Changes to a 70-residue minibinder against Thermoleophilia glutathione peroxidase

The target is glutathione peroxidase from Thermoleophilia: MRSRLCAGAVVLLGLAGCGSSEDTTTERSSSPTVVATPAAGTAPERSAPAAKGSSVLTGTAERLTGGRDDLADYRGDVVLVVNTASQCGFTGQFADLQELYAARKDRGFTILGFPSDSFDQELDDAQAIREVCEKNFGVEFPMFAKTAVTGDDAAPLFKRLAAATGEQPSWNFNKYLLDREGRVVGRFDSGDIPTQDIDRLLDTKS

The starting binder is: MREYSSEERDALMREINREAKRYGSEELLRLLRELEFYEYRERSRHSERERYEYMQRIIDRFERILRRLR

Structure prediction before any mutation:
């Protein structure tokens, strides 16, 4: 009998992957005689390190209904990014997400839903996906065209989310919480809706 | 006795799904749906011990089904 049976269950504990961190900042100064020595030298190093605190809300994404959004237009809102699937046992969560959205949208909250077949549980047809979301669950928050969320083919947004947290989505209905500047402040599993974290961010004015 | 992490639970879902597709097994798909429903609706109502024991039962059922398919 092959011992691969437990490989899925037991081997799961071996994933203690830490991304390697690298620190290679080298600064070269070659200014000889400088007069007007900047008295304050204040050009704050500016921010450059913001590469890690940068907004992930860049580029565009195609809506499920057609048309294309500039993701930067969602800055100013607290944003929950969710990868979804229509044929998953978590699909009832659409109703809970819609309730959350409806209750908080006027305080500057939105949900960006990205249907994905990365875990092999999505429909092929955009109209069928739309029917599940809108007719069965009454979803009114923005839904996007079917999108890859894992691996080398992941959409740029999901690559940025993974880079910011060290973790790509691991199943359907994983979530990333963004502050009003579009910076990632948390990642949440399939069964978790971070209502308290959302409310805390909403209570903090931009 | 430690509760399984979210990453471990998601990896179990991925493995069940992979084997369900490999064997064309409706029984494995039903197991996957049961686990997903538990994660969505019931897990938060249970103690850490109950959550651990539930996952152990899912893993045991997964292994039993696989033995029959192989």
């Amino acid at each position: 009998m092959r011992s691969r049976l437990c490989a899925g269950a037991v081997v799961l504990l071996g994933l203690a992957g830490c991304g390697s961190s690298e620190d290679t900042t080298t600064e070269r100064s070659s200014s000889p005689t400088v007069v007007a020595t900047p008295a304050a030298g204040t050009a704050p190093e500016r921010s450059a390190p913001a590469a890690k605190g940068s907004s992930v809300l860049t580029g565009t994404a195609e809506r499920l209904t057609g048309g294309r959004d500039d993701l930067a237009d969602y800055r100013g809102d607290v944003v929950l990014v969710v990868n979804t699937a229509s044929q998953c046992g978590f699909t009832g969560q659409f109703a809970d997400l819609q309730e959350l959205y409806a209750a908080r949208k006027d305080r500057g909250f939105t949900i960006l839903g990205f249907p994905s077949d990365s875990f092999d549980q999505e429909l092929d047809d955009a109209q069928a996906i739309r029917e599940v979301c809108e007719k069965n669950f009454g979803v009114e928050f923005p839904m996007f065209a079917k999108t890859a969320v894992t691996g080398d083919d992941a959409a740029p947004l999901f690559k940025r989310l993974a880079a910011a947290t060290g973790e790509q989505p691991s199943w359907n209905f994983n979530k990333y919480l963004l502050d009003r500047e579009g910076r990632v402040v948390g990642r949440f599993d399939s069964g978790d809706i971070p209502t308290q974290d959302i409310d805390r961010l909403l209570d903090t004015k931009s | 006795m430690r509760e399984y992490s979210s990453e471990e639970r998601d990896a179990l879902m991925r493995e069940i799904n992979r084997e369900a597709k490999r064997y064309g097994s409706e029984e494995l798909l039903r197991l996957l749906r049961e686990l997903e429903f538990y994660e969505y609706r019931e897990r938060s109502r249970h103690s850490e011990r109950e959550r651990y024991e539930y996952m152990q039962r899912i893993i045991d059922r997964f292994e039993r089904i696989l033995r029959r398919l192989r």

All structures and binding effects described here, however plausible, are computed predictions, not measurements.

The first design makes the change p.Tyr40Trp in helix 2 of the starting binder, which is the initial reference. Tyr40 rests against target Phe90, Gly92 and Gln93, with hydrogen bonds to Asp96 and the backbone of Gly92 and Gln93. Taken on its own, the change is predicted to favor binding. In a shifted pose, Trp40 keeps the same neighbors and the bond to Asp96 but gives up the backbone bonds. Its larger ring probably covers this patch better while still offering a hydrogen bond donor. This design becomes the reference.

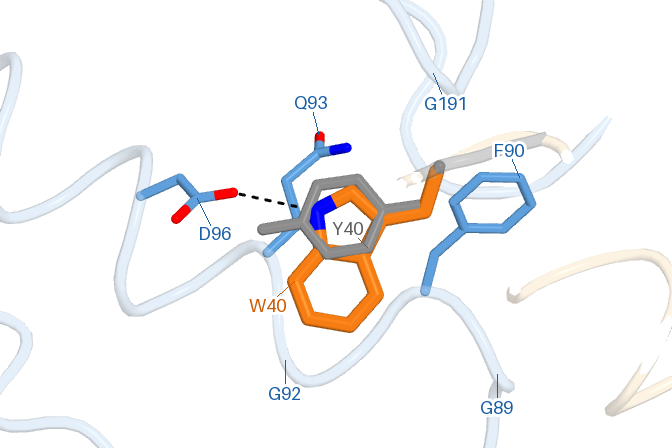
Binder change p.Tyr40Trp near target Phe90, Gly92, Gln93 and Asp96, with the earlier binder overlaid on the new pose, the old side chain gray, the new one orange and target residues blue. Only one of the repeated predictions is pictured each time, with dashes for its possible hydrogen bonds; the text follows the consensus of the predictions, so the two can differ.

The next design combines p.Glu8Leu in helix 1 with p.Phe62Tyr in helix 3. Neither original residue has a lasting contact with the target. Relative to the reference, the pair seems to leave predicted complex formation about the same. The binder shifts, Leu8 meets target Val10, and Tyr62 stays off the interface. Binder Asp10 also approaches target Asp189, and their repulsion may offset the added hydrophobic contact. Neither change is kept.

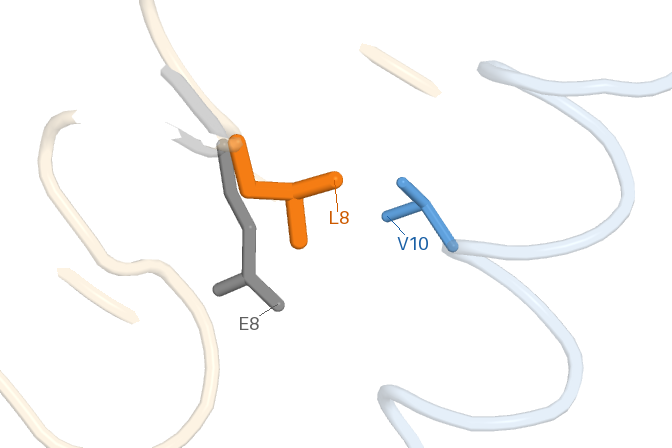
Binder change p.Glu8Leu with target Val10, the earlier binder overlaid on the new pose.

In helix 1, p.Glu15Ile replaces a glutamate that lies against target Leu15. If it is introduced, binding is expected to weaken. The pose moves, and Ile15 only grazes target Val11. A short, branched hydrophobic side chain may suit this probably exposed position less well than a flexible, charged one. Glu15 stays.

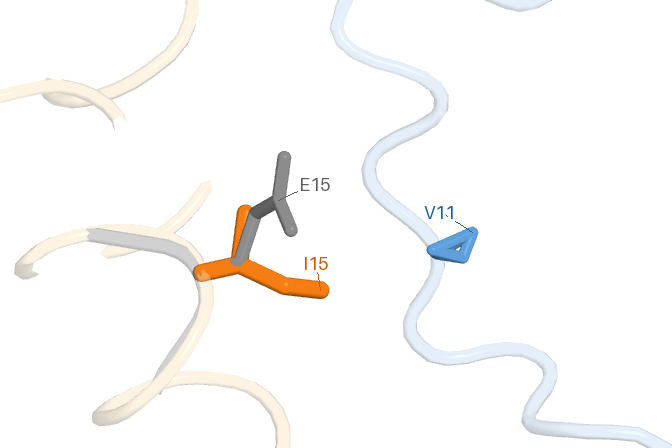
Binder change p.Glu15Ile with target Val11, the earlier binder overlaid on the new pose.

Also in helix 1, p.Met13Val is paired with p.Arg14His. Met13 touches target Phe90 and Trp171, while Arg14 lies along target Phe119 and Trp171 and hydrogen-bonds to the Ser170 backbone. Taken together, the changes appear to disfavor modelled binding. His14 preserves the arginine's contacts, but Val13 reaches only Trp171. As the binder moves, its Arg33 gains target Gly89, its Asp10 packs against target Ser170 no longer, and its Arg9 loses a salt bridge to target Asp189. The shorter side chains may seat the helix less well, though their effects cannot be separated. Both are dropped.

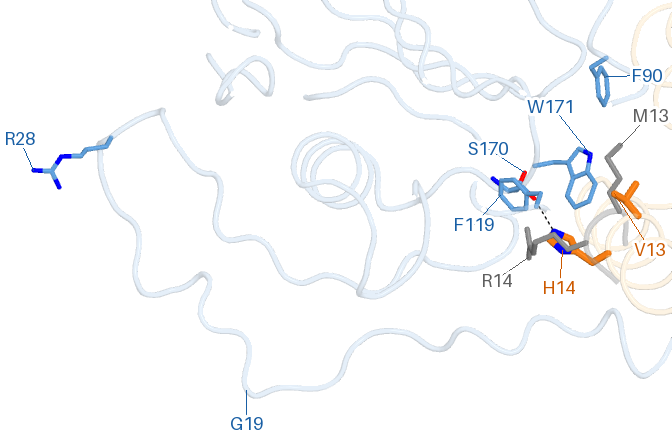
Binder changes p.Met13Val and p.Arg14His with target Phe90, Phe119, Ser170 and Trp171.

The change p.Glu36Tyr falls in helix 2, where Glu36 sits among target Cys88, Gly89, Phe90 and Trp171 and hydrogen-bonds to Trp171 and the Gly89 backbone. Relative to the reference, it is predicted to strongly disfavor complex formation. No reliable pose emerges, so the new contacts are unknown. A bulky ring plausibly cannot fit this site or reproduce the carboxylate's hydrogen bonds. The reference stands.

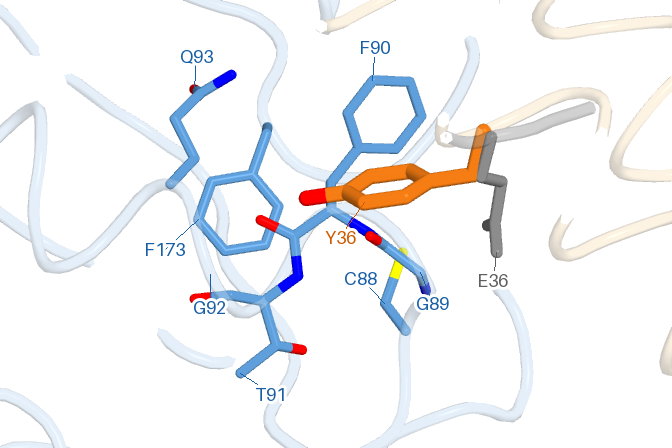
Binder change p.Glu36Tyr overlaid on the reference pose, near target Cys88, Gly89 and Phe90.

Another design joins p.Glu15Ile to p.Glu39Ser in helix 2. In the reference, Glu15 touches target Leu15 and Glu39 touches target Phe90. If both changes are introduced, binding is predicted to weaken. In the altered pose Ser39 still meets Phe90, while Ile15 has no stable partner. Since p.Glu15Ile is unfavorable alone, it may account for the loss, leaving the serine's effect uncertain. Neither is carried forward.

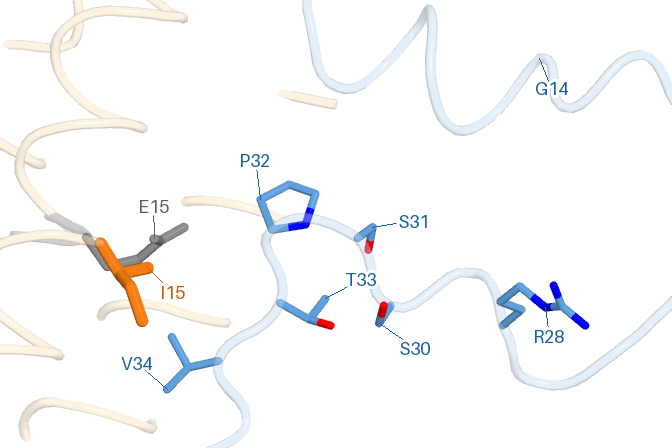
Binder change p.Glu15Ile with target Gly14, Arg28 and Ser30 through Val34.

With p.Glu36Asp, the binder keeps a negative charge where Glu36 meets target Cys88, Gly89, Phe90 and Trp171. On its own, the change appears to disfavor predicted binding. Asp36 retains the hydrogen bonds to Trp171 and the Gly89 backbone, but the pose shifts and contact with Cys88 is lost. Alongside the tyrosine result, this suggests that the site suits glutamate's length as well as its chemistry. Glu36 is retained.

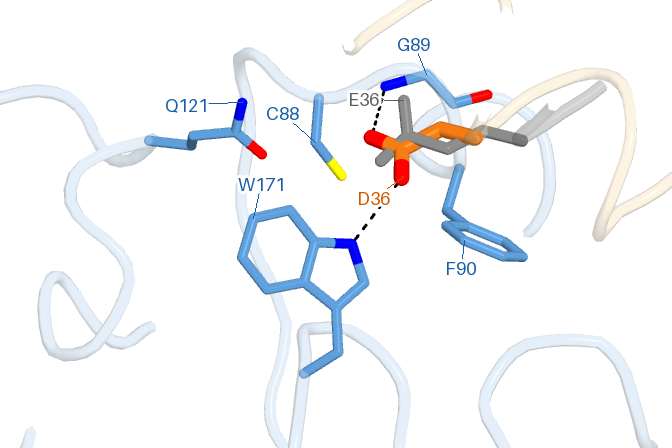
Binder change p.Glu36Asp with target Cys88, Gly89, Phe90, Gln121 and Trp171.

The following design carries p.Arg22Ile in helix 1 and p.Trp40Arg. Arg22 has no persistent target contact, whereas Trp40 covers target Phe90, Gly92 and Gln93 and bonds to Asp96. Against the reference, the pair seems to greatly disfavor modelled complex formation. The binder cannot be placed with confidence. Although arginine could in principle pair with Asp96, losing the aromatic face is a likely cause. A contribution from Ile22 cannot be excluded, and both changes are discarded.

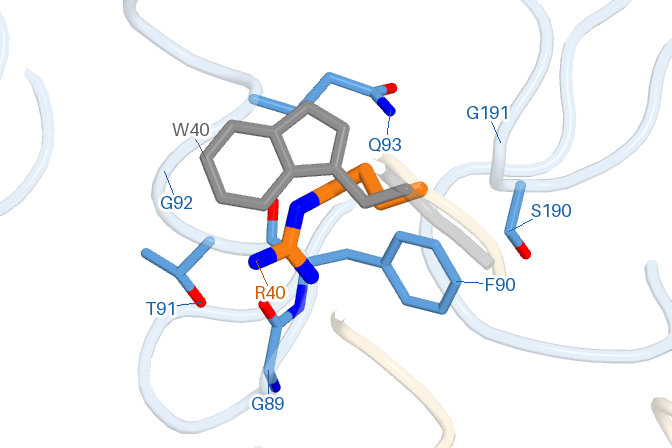
Binder change p.Trp40Arg overlaid on the reference pose, near target Phe90, Gly92, Gln93 and Gly191.

Next, p.Ala11Val in helix 1 accompanies p.Trp40Phe. Ala11 makes no regular contact in the reference, and Trp40 occupies the patch from target Phe90 to Asp96. With both introduced, binding is expected to weaken. Val11 also stays clear of the target. Phe40 keeps the packing but has no donor for Asp96. In the shifted pose, binder Arg9 loses its salt bridge to target Asp189, while binder Asp10 nears that acid and bonds to target Asn174. Loss of the indole is a plausible explanation, though it is not tested alone here. The reference is unchanged.

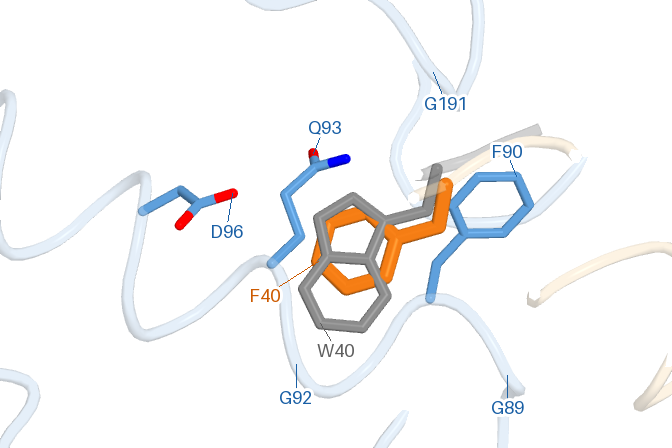
Binder change p.Trp40Phe with target Phe90, Gly92, Gln93 and Asp96.

A further design pairs p.Glu8Leu with p.Glu63Ile in helix 3. Neither glutamate consistently touches the target in the reference. Taken together, the changes are predicted to disfavor binding. Leu8 again meets target Val10, and Ile63 finds no partner. The binder moves so that its Arg43 forms a salt bridge with target Asp192, while its Asp10 leaves target Trp171 and nears Asp189. The earlier neutral design with Leu8 hints that Ile63 is responsible, but no direct contact explains this. Neither is kept.

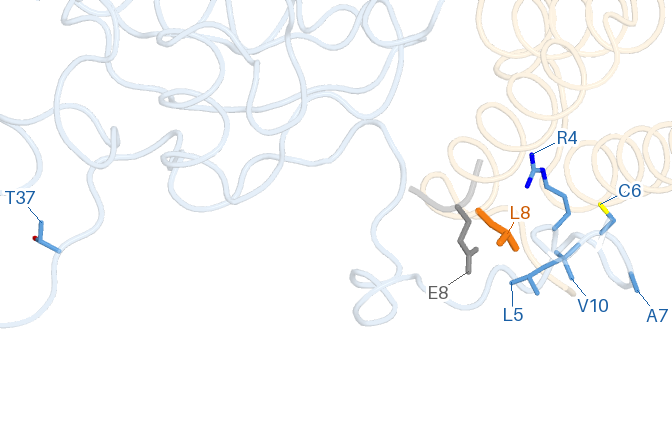
Binder change p.Glu8Leu with target Arg4 through Ala7, Val10 and Thr37.

The changes p.Phe37Gln in helix 2 and p.His46Arg in a loop also replace residues without lasting target contacts. Relative to the reference, they seem to favor predicted complex formation. The pose adjusts, with Gln37 just brushing target Gly89 and Arg46 remaining off the interface. A polar amide may suit the neighboring target backbone better than a phenyl ring, but such light contact explains little, and neither change can be credited alone. Both enter the new reference, joining Trp40.

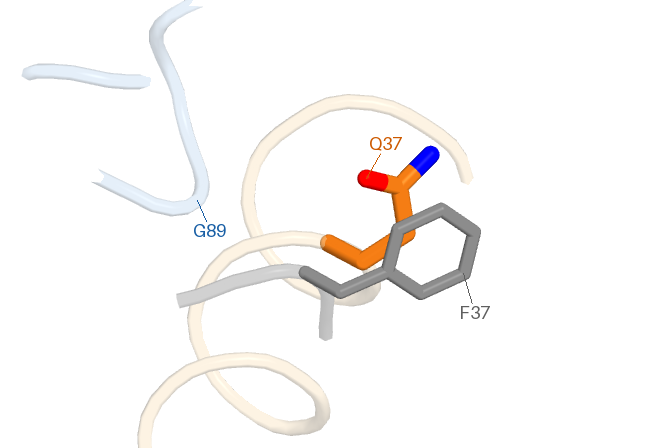
Binder change p.Phe37Gln with target Gly89.

In helix 1, p.Glu7Ala removes a negative charge close to target Glu167. If it is introduced, binding is expected to stay about the same. The pose shifts, and Ala7 makes no sustained contact. The repulsion it relieves is probably weak, perhaps because water screens these flexible acids. The reference keeps Glu7.

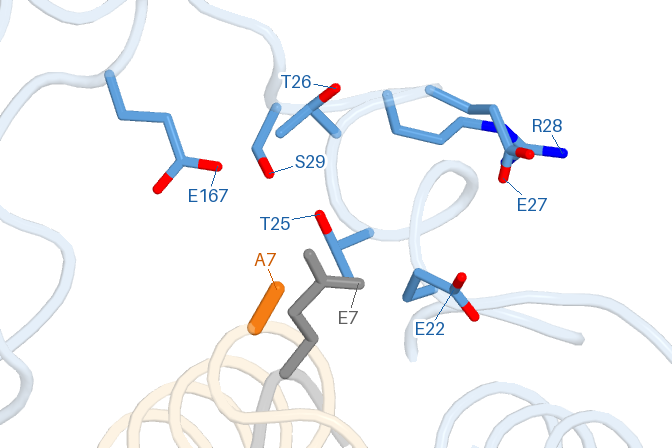
Binder change p.Glu7Ala with target Glu167, Glu22 and Thr25 through Ser29.

The change p.Trp40Leu puts an aliphatic side chain where tryptophan contacts target Phe90, Gly92, Gln93 and Asp96. Taken alone, it appears to strongly disfavor computed binding. In a shifted pose, Leu40 still touches Phe90 and Gln93 but loses Gly92 and the hydrogen bond to Asp96. This single change supports the inference that the patch prefers a broad aromatic ring bearing a donor. Trp40 stays.

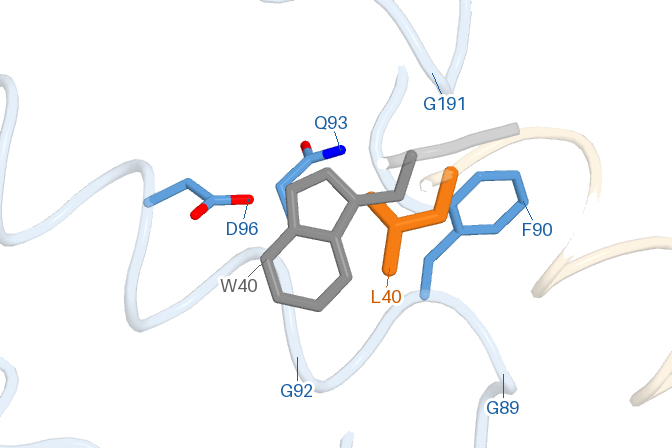
Binder change p.Trp40Leu with target Phe90, Gly92, Gln93 and Asp96.

The next design combines p.Asp10Ala in helix 1 with p.Phe62Val in helix 3. In the current reference, Asp10 touches and hydrogen-bonds to target Ser170 but lies near Asp189, and Phe62 rests on target Leu5. Relative to that reference, the pair is predicted to favor complex formation. Ala10 keeps contact with Ser170, Val62 lightly touches target Leu12, and binder Met13 slips off target Phe90 as the pose moves. Relief of repulsion from Asp189 may outweigh the lost hydrogen bond, although Val62 could also contribute. This design becomes the reference.

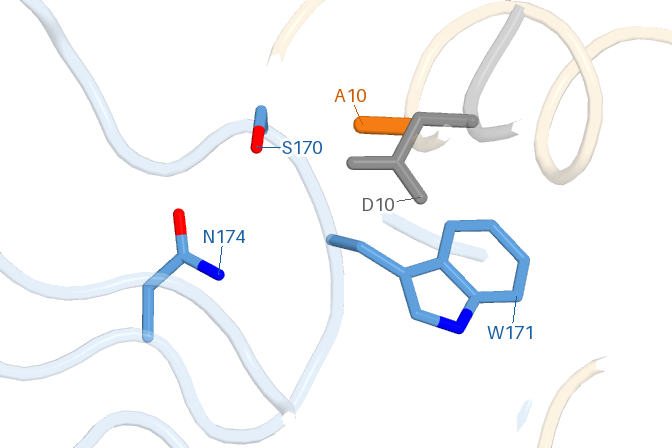
Binder change p.Asp10Ala with target Ser170, Trp171 and Asn174.

Another design pairs p.Ser6Lys in helix 1 with p.Arg33Ser in helix 2. Ser6 hydrogen-bonds to target Asp189, while Arg33 bonds to the backbone of target Gln87 and leans on Cys88. If both are introduced, binding is expected to weaken greatly. Lys6 forms a salt bridge with target Glu167 but also nears the positive Arg187, and Ser33 scarcely reaches target Gly89. The shift returns binder Met13 to target Phe90. The lost hydrogen bonds and added repulsion probably outweigh these gains, though either change could dominate. Neither is kept.

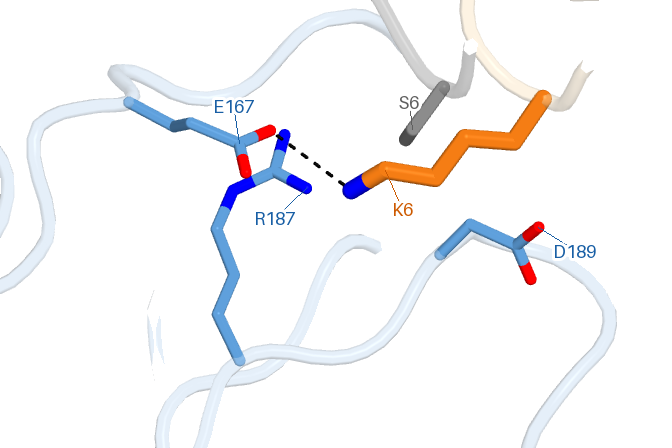
Binder change p.Ser6Lys with target Glu167, Arg187 and Asp189.

The best design overall carries p.Asp10Ala, p.Phe37Gln, p.Tyr40Trp, p.His46Arg and p.Phe62Val. Its interface is modelled with confidence, and it is predicted to bind far better than the starting binder.

Its sequence is: MREYSSEERAALMREINREAKRYGSEELLRLLRELEQYEWRERSRRSERERYEYMQRIIDRVERILRRLR

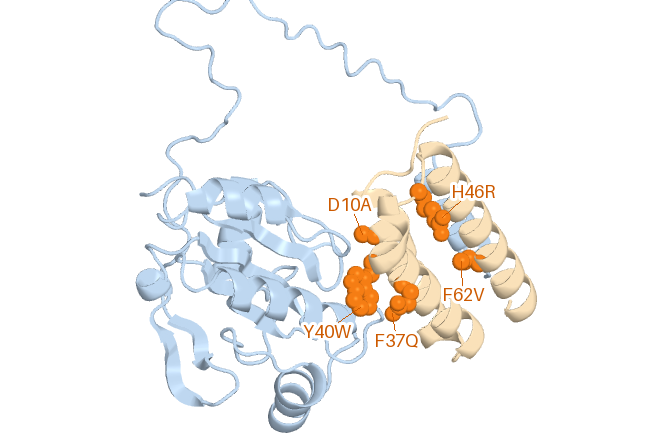
The whole final complex, with the target pale blue, the binder pale orange and side chains that differ from the start as orange spheres.

For this target, the predictions favor a binder whose second helix carries Trp40 and Glu36. Position 40 does best with a large aromatic donor that covers target Phe90, Gly92 and Gln93 and bonds to Asp96. Position 36 does best with a carboxylate of glutamate's length, bonding to target Trp171 and the Gly89 backbone. Nearby in the final model, binder Arg33 and Gln37 hydrogen-bond to the backbone of target Gln87 and Gly89, respectively. Binder Met13, Arg14, Asn17 and Leu32 gather around target Trp171, while binder Ser6 and Arg9 offer a hydrogen bond and a positive charge to target Asp189.

The predictions also favor a small, neutral residue at binder position 10 and a polar one at 37, though each was tested only as part of a pair. They argue against a smaller or nonaromatic residue at 40, a shorter or bulkier one at 36, isoleucine at 15, shortening Met13 and Arg14 together, and exchanging Ser6 and Arg33 for lysine and serine.